Mutating a nanobody against a bacterial Hpt domain

The target is an Hpt domain-containing protein from a Bacteroidota bacterium.

Target sequence: MSLPRKSRKGYYDLKYVLQVAGTDEGFVLEMVKYFVQNTPVVLQRLKKYCREENWNDLAAEAHKFAPGLSFLGITVLEEKIRRVEDCATEGARHESLPRLVEEIDKTGNEVVNVLKQDFSLE

Starting nanobody, numbered sequentially along the chain: QVQLVESGGGLVQPGGRLRLSCAASGFINLYANYQWYRQSPGTERELVAAILGFFGFTDYGDSVKGRFTISRDNAKTTVYLEMNSLKPEDTATYYCSAFDLLPYYWGRGTQVTVSS

Computed backbone of the complex, before any changes:
């Protein structure tokens, strides 16, 4: 009955999820599973759109991903994804974007691995 | 910077229907999570419905499942709560809330009274 609530270093914090889910552990687990399954695809798209200088799709992907990060309390990525969205929305090449996207990819994969471990997912 | 305004409340007879609206202004992400909560005097605030934008999930409180439906008009950043088969125990102040990269935002509430 004791789902993990919080990781160290801001990799996740379920306080907001629990405000919605209450004691529904199945609902929490479904959200974590979805995030774990979907995030690698999101990270690949971010890298692809950045490399292609497809600023519209980069901004749209970041825009969609950001609320998932915030709801799961993934504070290590919140400001970086916000920055990617802002820069891409400006519609011009920004020197920091490739590095920001690489950092998001690395940290995002770390978060996925921690969630898999903490929630016993494969 | 973000404001949520609920509307659509009122007095309705048992078995009736209402549609609540939550209009968002300011910088709210279209994939933000939205919730409806309700509270009667002397009780704890209760989750009624949630629409979780990134996840694509909806969730409902047990007492309203099958009777209430949450939905969203992405083009207008408006969230709705369709309430059917209303009962006296649904009488409460209904609050809209939203969550994205910013803290939770709350509206001021709209009153729903179900009485004959």
């Amino acid at each position: 009955m004791s789902l993990p609530r919080k990781s160290r270093k801001g990799y996740y914090d379920l306080k907001y999820v629990l405000q919605v889910a209450g004691t529904d552990e199945g609902f929490v687990l479904e959200m974590v599973k979805y995030f774990v399954q979907n995030t690698p695809v999101v990270l690949q798209r971010l890298k692809k759109y950045c490399r292609e200088e497809n600023w519209n799709d980069l901004a749209a992907e970041a825009h969609k991903f950001a609320p998932g990060l915030s709801f799961l309390g993934i504070t290590v990525l919140e400001e970086k994804i916000r920055r990617v969205e802002d820069c891409a929305t400006e519609g011009a090449r920004h020197e920091s974007l490739p590095r920001l996207v690489e950092e998001i990819d690395k940290t995002g994969n770390e978060v996925v691995n921690v969630l898999k471990q903490d929630f016993s997912l494969e | 910077q973000v404001q949520l305004v609920e509307s659509g409340g009122g007095l309705v007879q048992p078995g009736g229907r209402l549609r609540l609206s939550c209009a968002a202004s300011g910088f709210i992400n279209l994939y933000a999570n939205y919730q409806w909560y309700r509270q009667s005097p002397g009780t704890e605030r209760e989750l009624v419905a949630a629409i979780l934008g990134f996840f694509g999930f909806t969730d409902y409180g047990d007492s309203v499942k099958g009777r209430f439906t949450i939905s969203r008009d992405n083009a207008k950043t408006t969230v709705y709560l369709e309430m059917n088969s209303l009962k006296p125990e649904d009488t409460a102040t209904y609050y809209c809330s939203a969550f994205d990269l910013l803290p939770y935002y709350w509206g001021r509430g709209t009153q729903v009274t179900v009485s004959s």

All structures and changes in binding described here were predicted by computation, and none was measured.

The first variant changed the nanobody's Leu102 to Arg in CDR3, where the leucine only grazed the target's Arg82. It scored above the starting design and became the baseline. Arg102 found no lasting partner, although the binder's Asn33 gained a hydrogen bond to the backbone of target Pro67. Removing an exposed hydrophobic side chain may have helped.

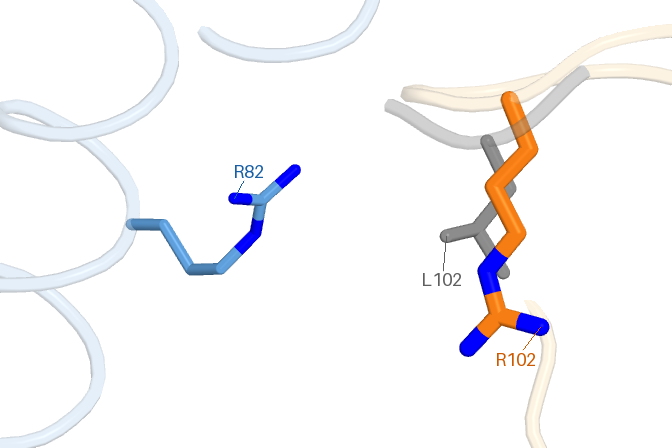
Leu102 to Arg near target Arg82, with the old side chain gray, the new one orange and target residues blue. Only one of the repeated predictions is pictured each time, with dashes for its possible hydrogen bonds; the description keeps to bonds found in a majority of the models.

Next came Asn29 to Ser and Asn33 to Leu in CDR1, with Phe55 to Ile in CDR2. The asparagines had hydrogen-bonded to target His63 and Pro67, respectively, while Phe55 lay against target Met31, Tyr34, Gly68, Phe71 and Leu72. The combination was predicted to be very damaging. No reliable binding arrangement emerged, perhaps because polar anchors and a large ring went together.

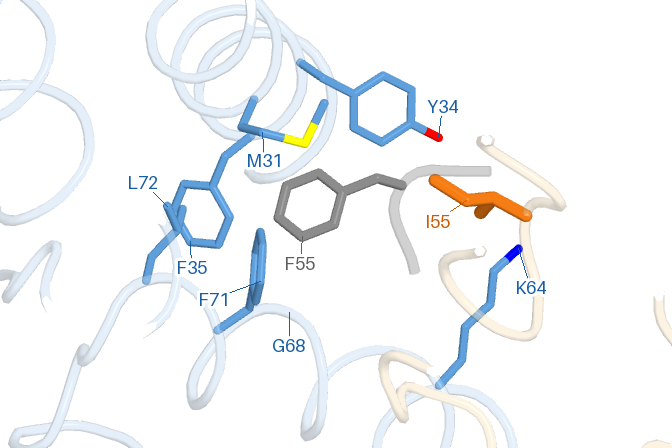
Phe55 to Ile, laid onto the earlier pose, near target Met31, Tyr34 and Phe71.

Asn29 to Ser was then paired with Leu52 to Val and Tyr104 to Thr. Leu52 had touched target Phe27, Met31 and Phe71, and Tyr104 had met target Tyr16 and Gln19. This variant scored far below the baseline. Again the model could not place it confidently, so the cause remained unclear, though both this and the previous variant lacked Asn29.

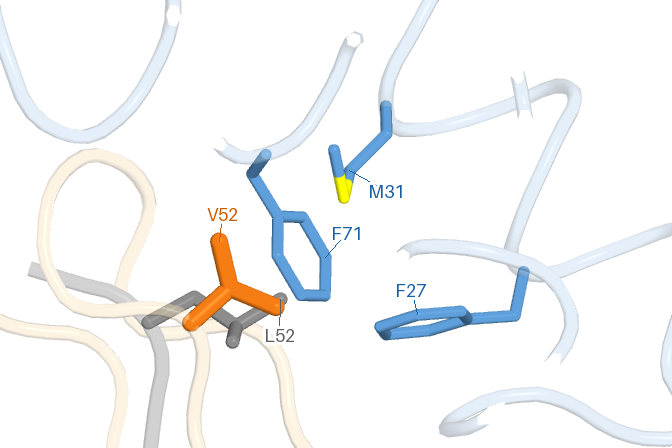
Leu52 to Val beside target Phe27, Met31 and Phe71.

Another variant combined Asn33 to Ile, Asp59 to Trp and Tyr104 to Leu. Asn33 had contacted target Pro67 and Phe71, Tyr104 had reached Tyr16 and Gln19, and CDR2's Asp59 sat against Phe27, close to the like-charged Asp24. It was a better predicted binder, and all three mutations were kept. The nanobody repositioned, with Trp59 covering target Asp24, Phe27 and Glu30, Ile33 against Phe71, and Leu104 brushing Gln19 and Val20. Trading charge repulsion for a broad aromatic contact plausibly contributed.

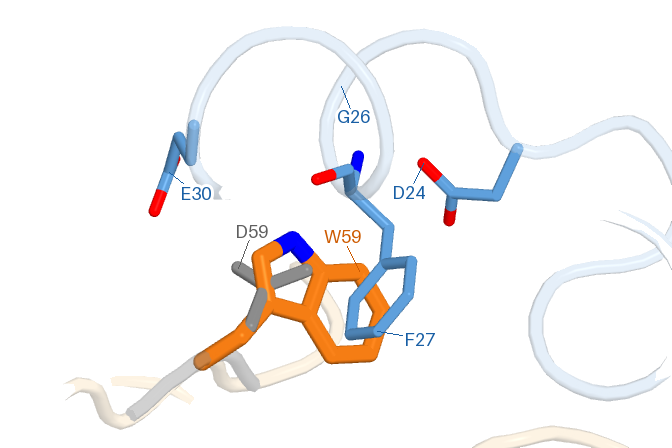
Asp59 to Trp near target Asp24, Phe27 and Glu30, with the old binder laid onto the new pose.

Tyr31 to Glu, Phe55 to Trp and Thr58 to Ile followed. Tyr31 had rested on target His63 and Lys64, Phe55 now touched target Phe35, Asn38 and Phe65, and Thr58 had no regular partner. The set was predicted to strengthen binding and became the baseline. In an adjusted pose, Glu31 touched target Pro67 and formed a salt bridge with Arg82. Trp55 lay against target Met31, Tyr34, Phe35 and Gly68, its backbone hydrogen-bonding to Tyr34, while Ile58 stayed uninvolved. The charge pair and the larger ring were both reasonable explanations.

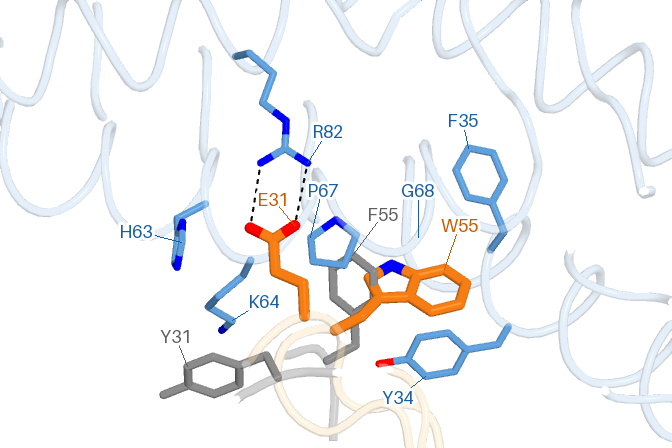
Phe55 to Trp and Tyr31 to Glu near target Tyr34, Phe35, Pro67 and Arg82, with the old binder laid onto the new pose.

On that background came Gln35 to Gly, Trp55 to Gln and Arg102 to Ser. Gln35 had touched target Val20, Trp55 filled the patch around Tyr34, and Arg102 skimmed Gln19. By the model, this variant was much less likely to bind. Gly35 and Ser102 made no stable contacts, and the Glu31 salt bridge disappeared. Gln55 hydrogen-bonded to target Tyr34 and Lys64, probably a poor exchange for the ring's hydrophobic burial.

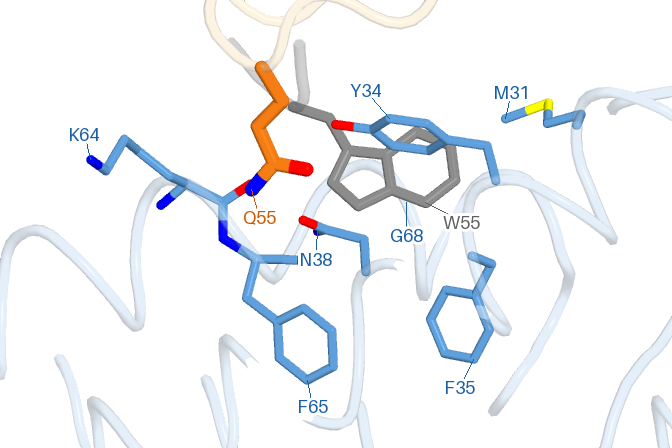
Trp55 to Gln among target Met31, Tyr34, Phe35 and Lys64.

Gly56 to Ser and Phe99 to Pro altered a CDR2 glycine whose backbone bonded to target Tyr34 and a CDR3 ring touching target Tyr16, Gln19, Val20 and Phe71. The pair scored below the baseline. Neither replacement held a contact, and Glu31 lost its salt bridge. Proline probably could not span the surface that phenylalanine had covered.

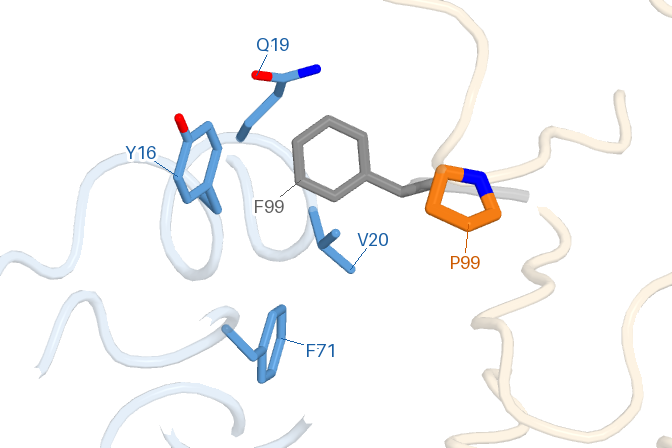
Phe99 to Pro facing target Tyr16, Gln19, Val20 and Phe71.

The next variant carried Glu31 to Tyr, Trp55 to Met and Phe57 to Arg. Besides the salt bridge and the tryptophan, this removed a CDR2 ring lying across target Phe27, Glu30, Met31 and Tyr34. It was a far poorer predicted binder. The nanobody moved, Tyr31 returned to target His63 and Lys64, and Met55 touched just Met31 and Tyr34. Arg57 paired with target Glu30, apparently too little compensation.

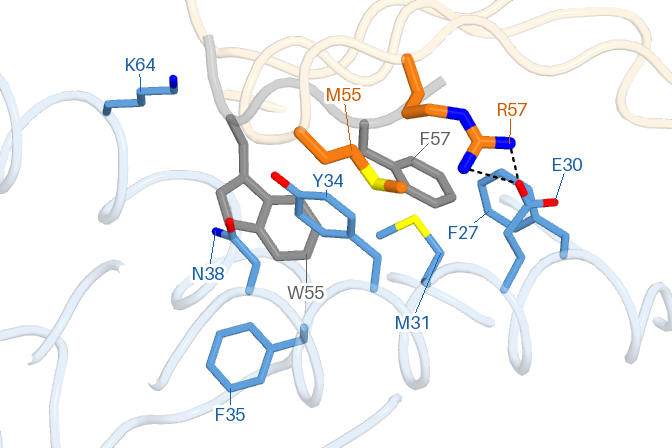
Trp55 to Met and Phe57 to Arg near target Phe27, Glu30, Met31 and Tyr34.

Leu52 to Phe, Trp55 to Val and Leu104 to Phe replaced the tryptophan beside target Tyr34 and two leucines at the fringes of target Pro67 and of Gln19 and Val20. Predicted binding weakened sharply. Both new rings gained contacts in a rearranged complex, but Val55 reached only target Tyr34 and Asn38, and the Glu31 salt bridge broke. Extra bulk elsewhere seemingly could not cover those losses.

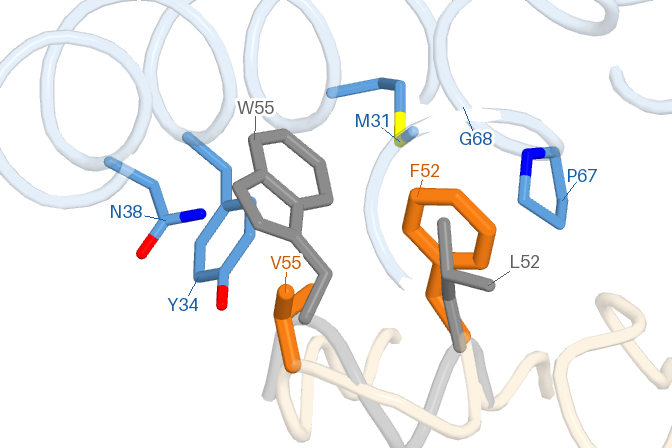
Trp55 to Val and Leu52 to Phe near target Met31, Tyr34 and Pro67, with the old binder laid onto the new pose.

Leu104 to Phe was also tried with Gln35 to Lys, both original residues lying near target Val20. The result scored well below the baseline. Lys35 bonded to the Val20 backbone and Phe104 touched target Gln19 and Val20, but the binder's Tyr37 lost its own bond to that backbone and Glu31 let go of Arg82. Lysine may have competed with Tyr37 while bringing charge to a hydrophobic spot.

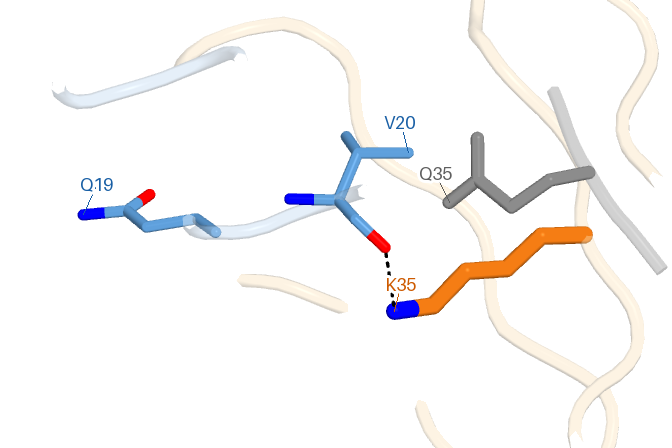
Gln35 to Lys beside target Gln19 and Val20.

Gly56 to Asp, Phe99 to Pro and Leu104 to Ile revisited the bond to target Tyr34 and the contacts around Gln19 and Val20. Together they were predicted to be severely damaging. None of the replacements engaged the target, and the Glu31 salt bridge went too. Since the earlier proline variant lost less, Asp56 or Ile104 probably added a cost.

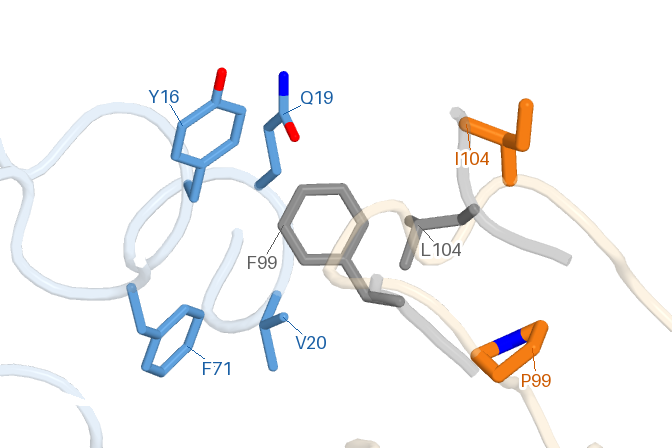
Phe99 to Pro and Leu104 to Ile near target Tyr16, Gln19, Val20 and Phe71.

Leu30 to Asp in CDR1 and Gly53 to Phe in CDR2 changed two residues with no persistent target contact. This pair was predicted to be advantageous and was carried forward. Neither new side chain engaged the target either, so the contacts did not explain the gain.

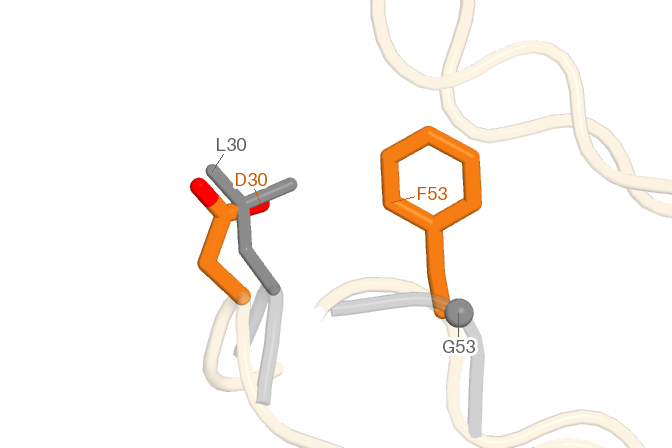
Leu30 to Asp and Gly53 to Phe, with no target residue close enough to draw.

Gly56 to Thr and Arg102 to Tyr came next, at positions that had bonded to target Tyr34 and grazed Gln19. The model rated binding much less likely. Thr56 still hydrogen-bonded to Tyr34 and Tyr102 brushed target Tyr16, but the binder's Phe54, Phe99 and Leu101 each lost a contact. With serine and aspartate also appearing in poorer variants, position 56 may need glycine's backbone freedom.

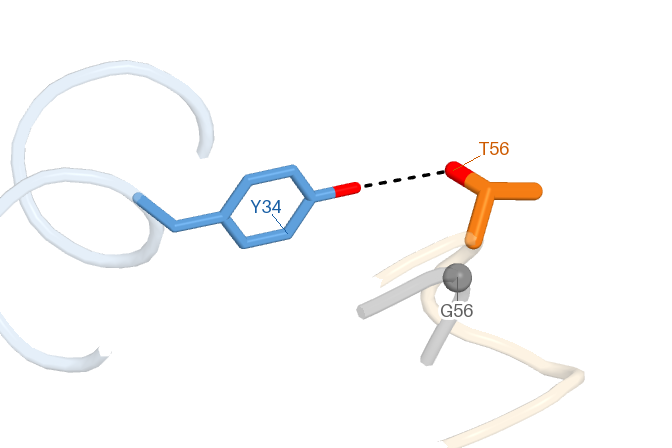
Gly56 to Thr beside target Tyr34.

Trp55 to Ile, Trp59 to Asp and Leu101 to Arg replaced the rings at target Tyr34 and Phe27, plus a CDR3 leucine touching target Tyr16, Ser70 and Phe71. The variant fell far below the baseline in score. Ile55 kept only Tyr34, and Asp59 lay against the acidic Glu30. Arg101 paired with target Glu78 but approached Arg82. Lost hydrophobic contact and like-charge repulsion could both have mattered.

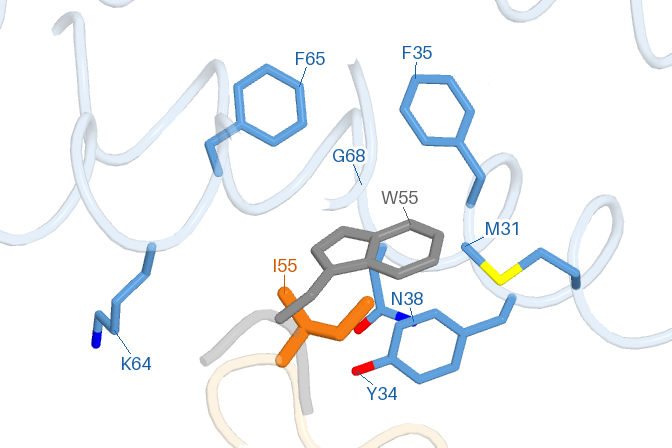
Trp55 to Ile among target Met31, Tyr34, Phe35 and Gly68.

Glu31 to Lys, Ala50 to Thr and Phe99 to Asn changed the partner of target Arg82, a small residue against Phe27, and the ring between Tyr16 and Phe71. This was a poorer predicted binder. Lys31 found another salt bridge, with target Glu85, and Thr50 retained Phe27. Asn99 touched only target Val20, making the lost ring a likely contributor.

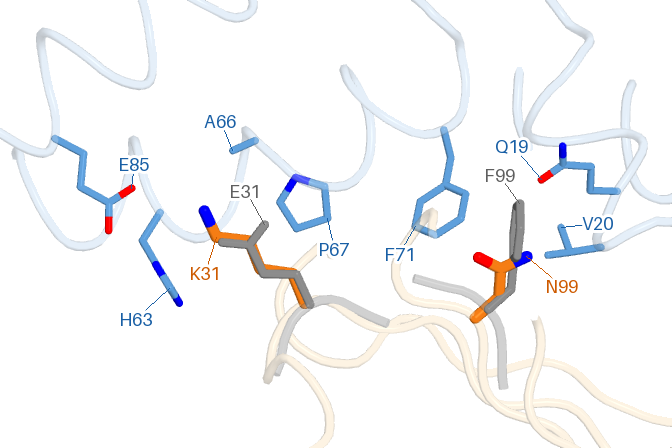
Glu31 to Lys and Phe99 to Asn near target Val20, Pro67, Phe71 and Glu85.

Trp55 to Ile was then made alone, removing the ring that met target Met31, Tyr34, Phe35 and Gly68. It was predicted to weaken binding greatly. Ile55 kept Met31, Tyr34 and the backbone hydrogen bond, but no longer reached Phe35 or Gly68. This isolated change suggested that the site needed a large, flat side chain and that hydrophobicity was not enough.

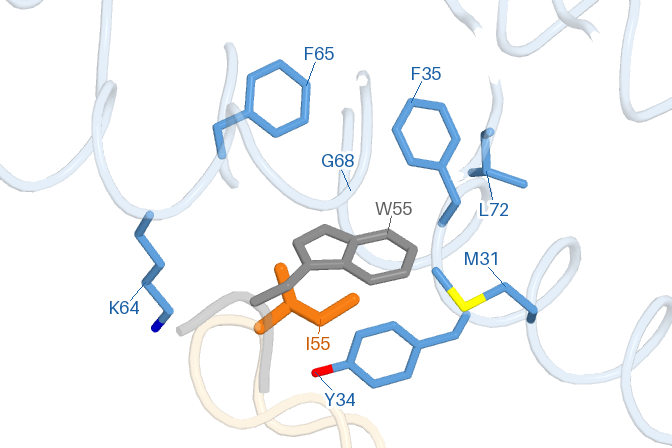
Trp55 to Ile among target Met31, Tyr34, Phe35 and Gly68.

Phe57 to Met, Phe99 to Leu and Leu101 to Phe altered the contacts from target Phe27 to Tyr34 and those around Tyr16 and Phe71. The variant scored far lower than the baseline. Met57 kept the same neighbors in a displaced pose, but Leu99 lost target Tyr16 and Gln19, and Phe101 lost Phe71. The binder's Gln35 and Tyr37 also released Val20, suggesting that shape mattered even among hydrophobic residues.

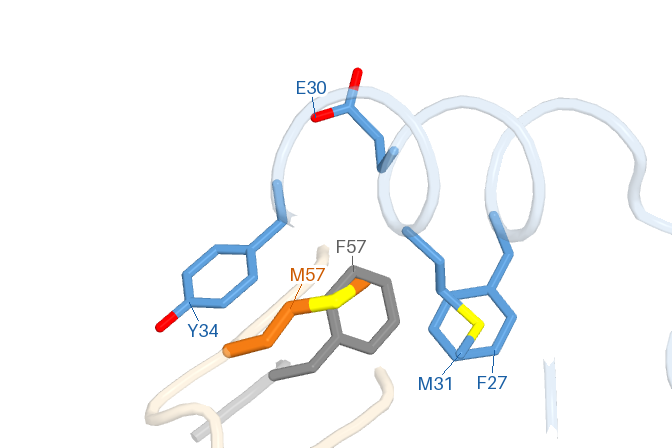
Phe57 to Met against target Phe27, Glu30, Met31 and Tyr34.

Ile33 to Val, Ala50 to Thr and Phe54 to Tyr modified residues touching target Phe71, Phe27 and His63, respectively. The model found this variant less likely to bind. All three kept their partners, while the binder's Leu52 lost target Pro67 and Gln35 gained a bond to the Val20 backbone. These small differences offered no clear explanation.

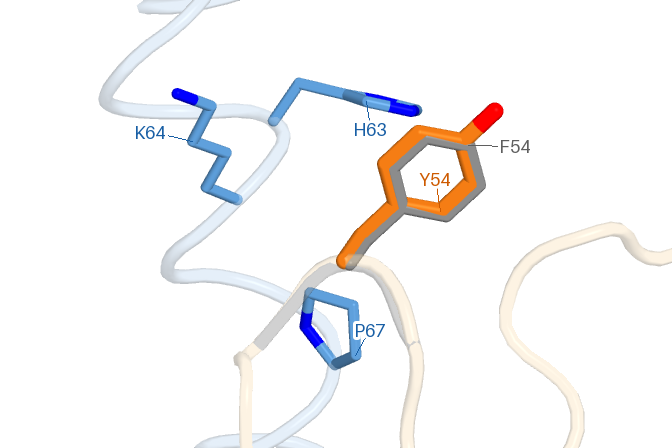
Phe54 to Tyr near target His63, Lys64 and Pro67.

Ala50 to Trp, Trp59 to Leu and Leu104 to Gln changed two neighbors of target Phe27 and the leucine skimming Gln19 and Val20. They were predicted to be highly damaging. Trp50 reached target Val20, Phe27, Met31 and Phe71, Leu59 gave up Asp24 and Glu30, and Gln104 made no lasting contact. The nanobody sat differently, losing the Glu31 salt bridge and the hold of Gln35 and Tyr37 on Val20. The bulky Trp50 may have pushed it out of place.

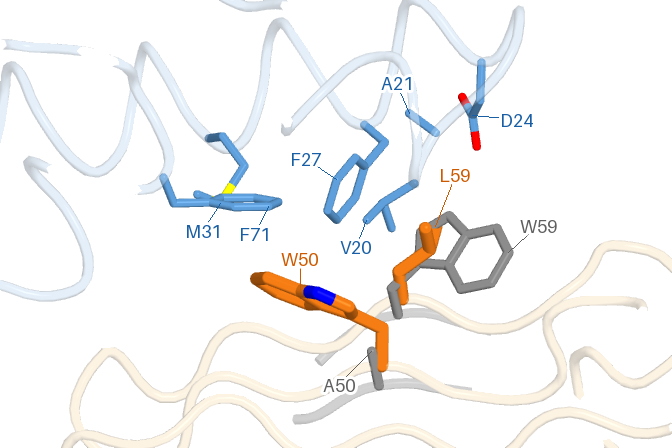
Trp59 to Leu and Ala50 to Trp near target Val20, Phe27 and Met31, with the old binder laid onto the new pose.

The best design overall was the baseline reached with Leu30 to Asp and Gly53 to Phe. It also carried Glu31, Ile33, Trp55, Ile58, Trp59, Arg102 and Leu104, and it scored far above the start, with a confidently modelled interface.

Final nanobody: QVQLVESGGGLVQPGGRLRLSCAASGFINDEAIYQWYRQSPGTERELVAAILFFWGFIWYGDSVKGRFTISRDNAKTTVYLEMNSLKPEDTATYYCSAFDLRPLYWGRGTQVTVSS

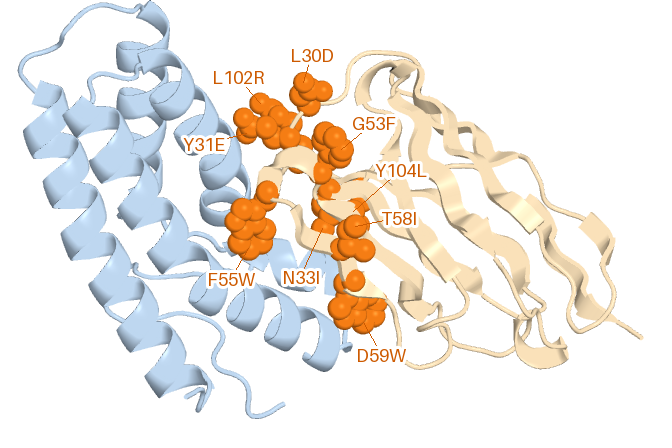
The final complex, with the target pale blue, the binder pale orange and side chains differing from the start as orange spheres.

For this target, the predictions favored broad aromatic contact with its helices. The clearest case was the binder's Trp55, against target Met31, Tyr34, Phe35 and Gly68. Evidence from combined mutations also supported Phe57 and Trp59 over target Phe27 and Glu30, and Phe99 and Leu101 around target Tyr16 and Phe71. Around that core, the favored design used Glu31 to pair with target Arg82, Gln35 and Tyr37 to hold Val20, and small residues at 50 and 56. The predictions argued against shrinking the rings, putting acid at binder position 59 near target Asp24 and Glu30, or adding positive charge at 35 or 101. New salt bridges and hydrogen bonds did not rescue variants that gave up the aromatic core.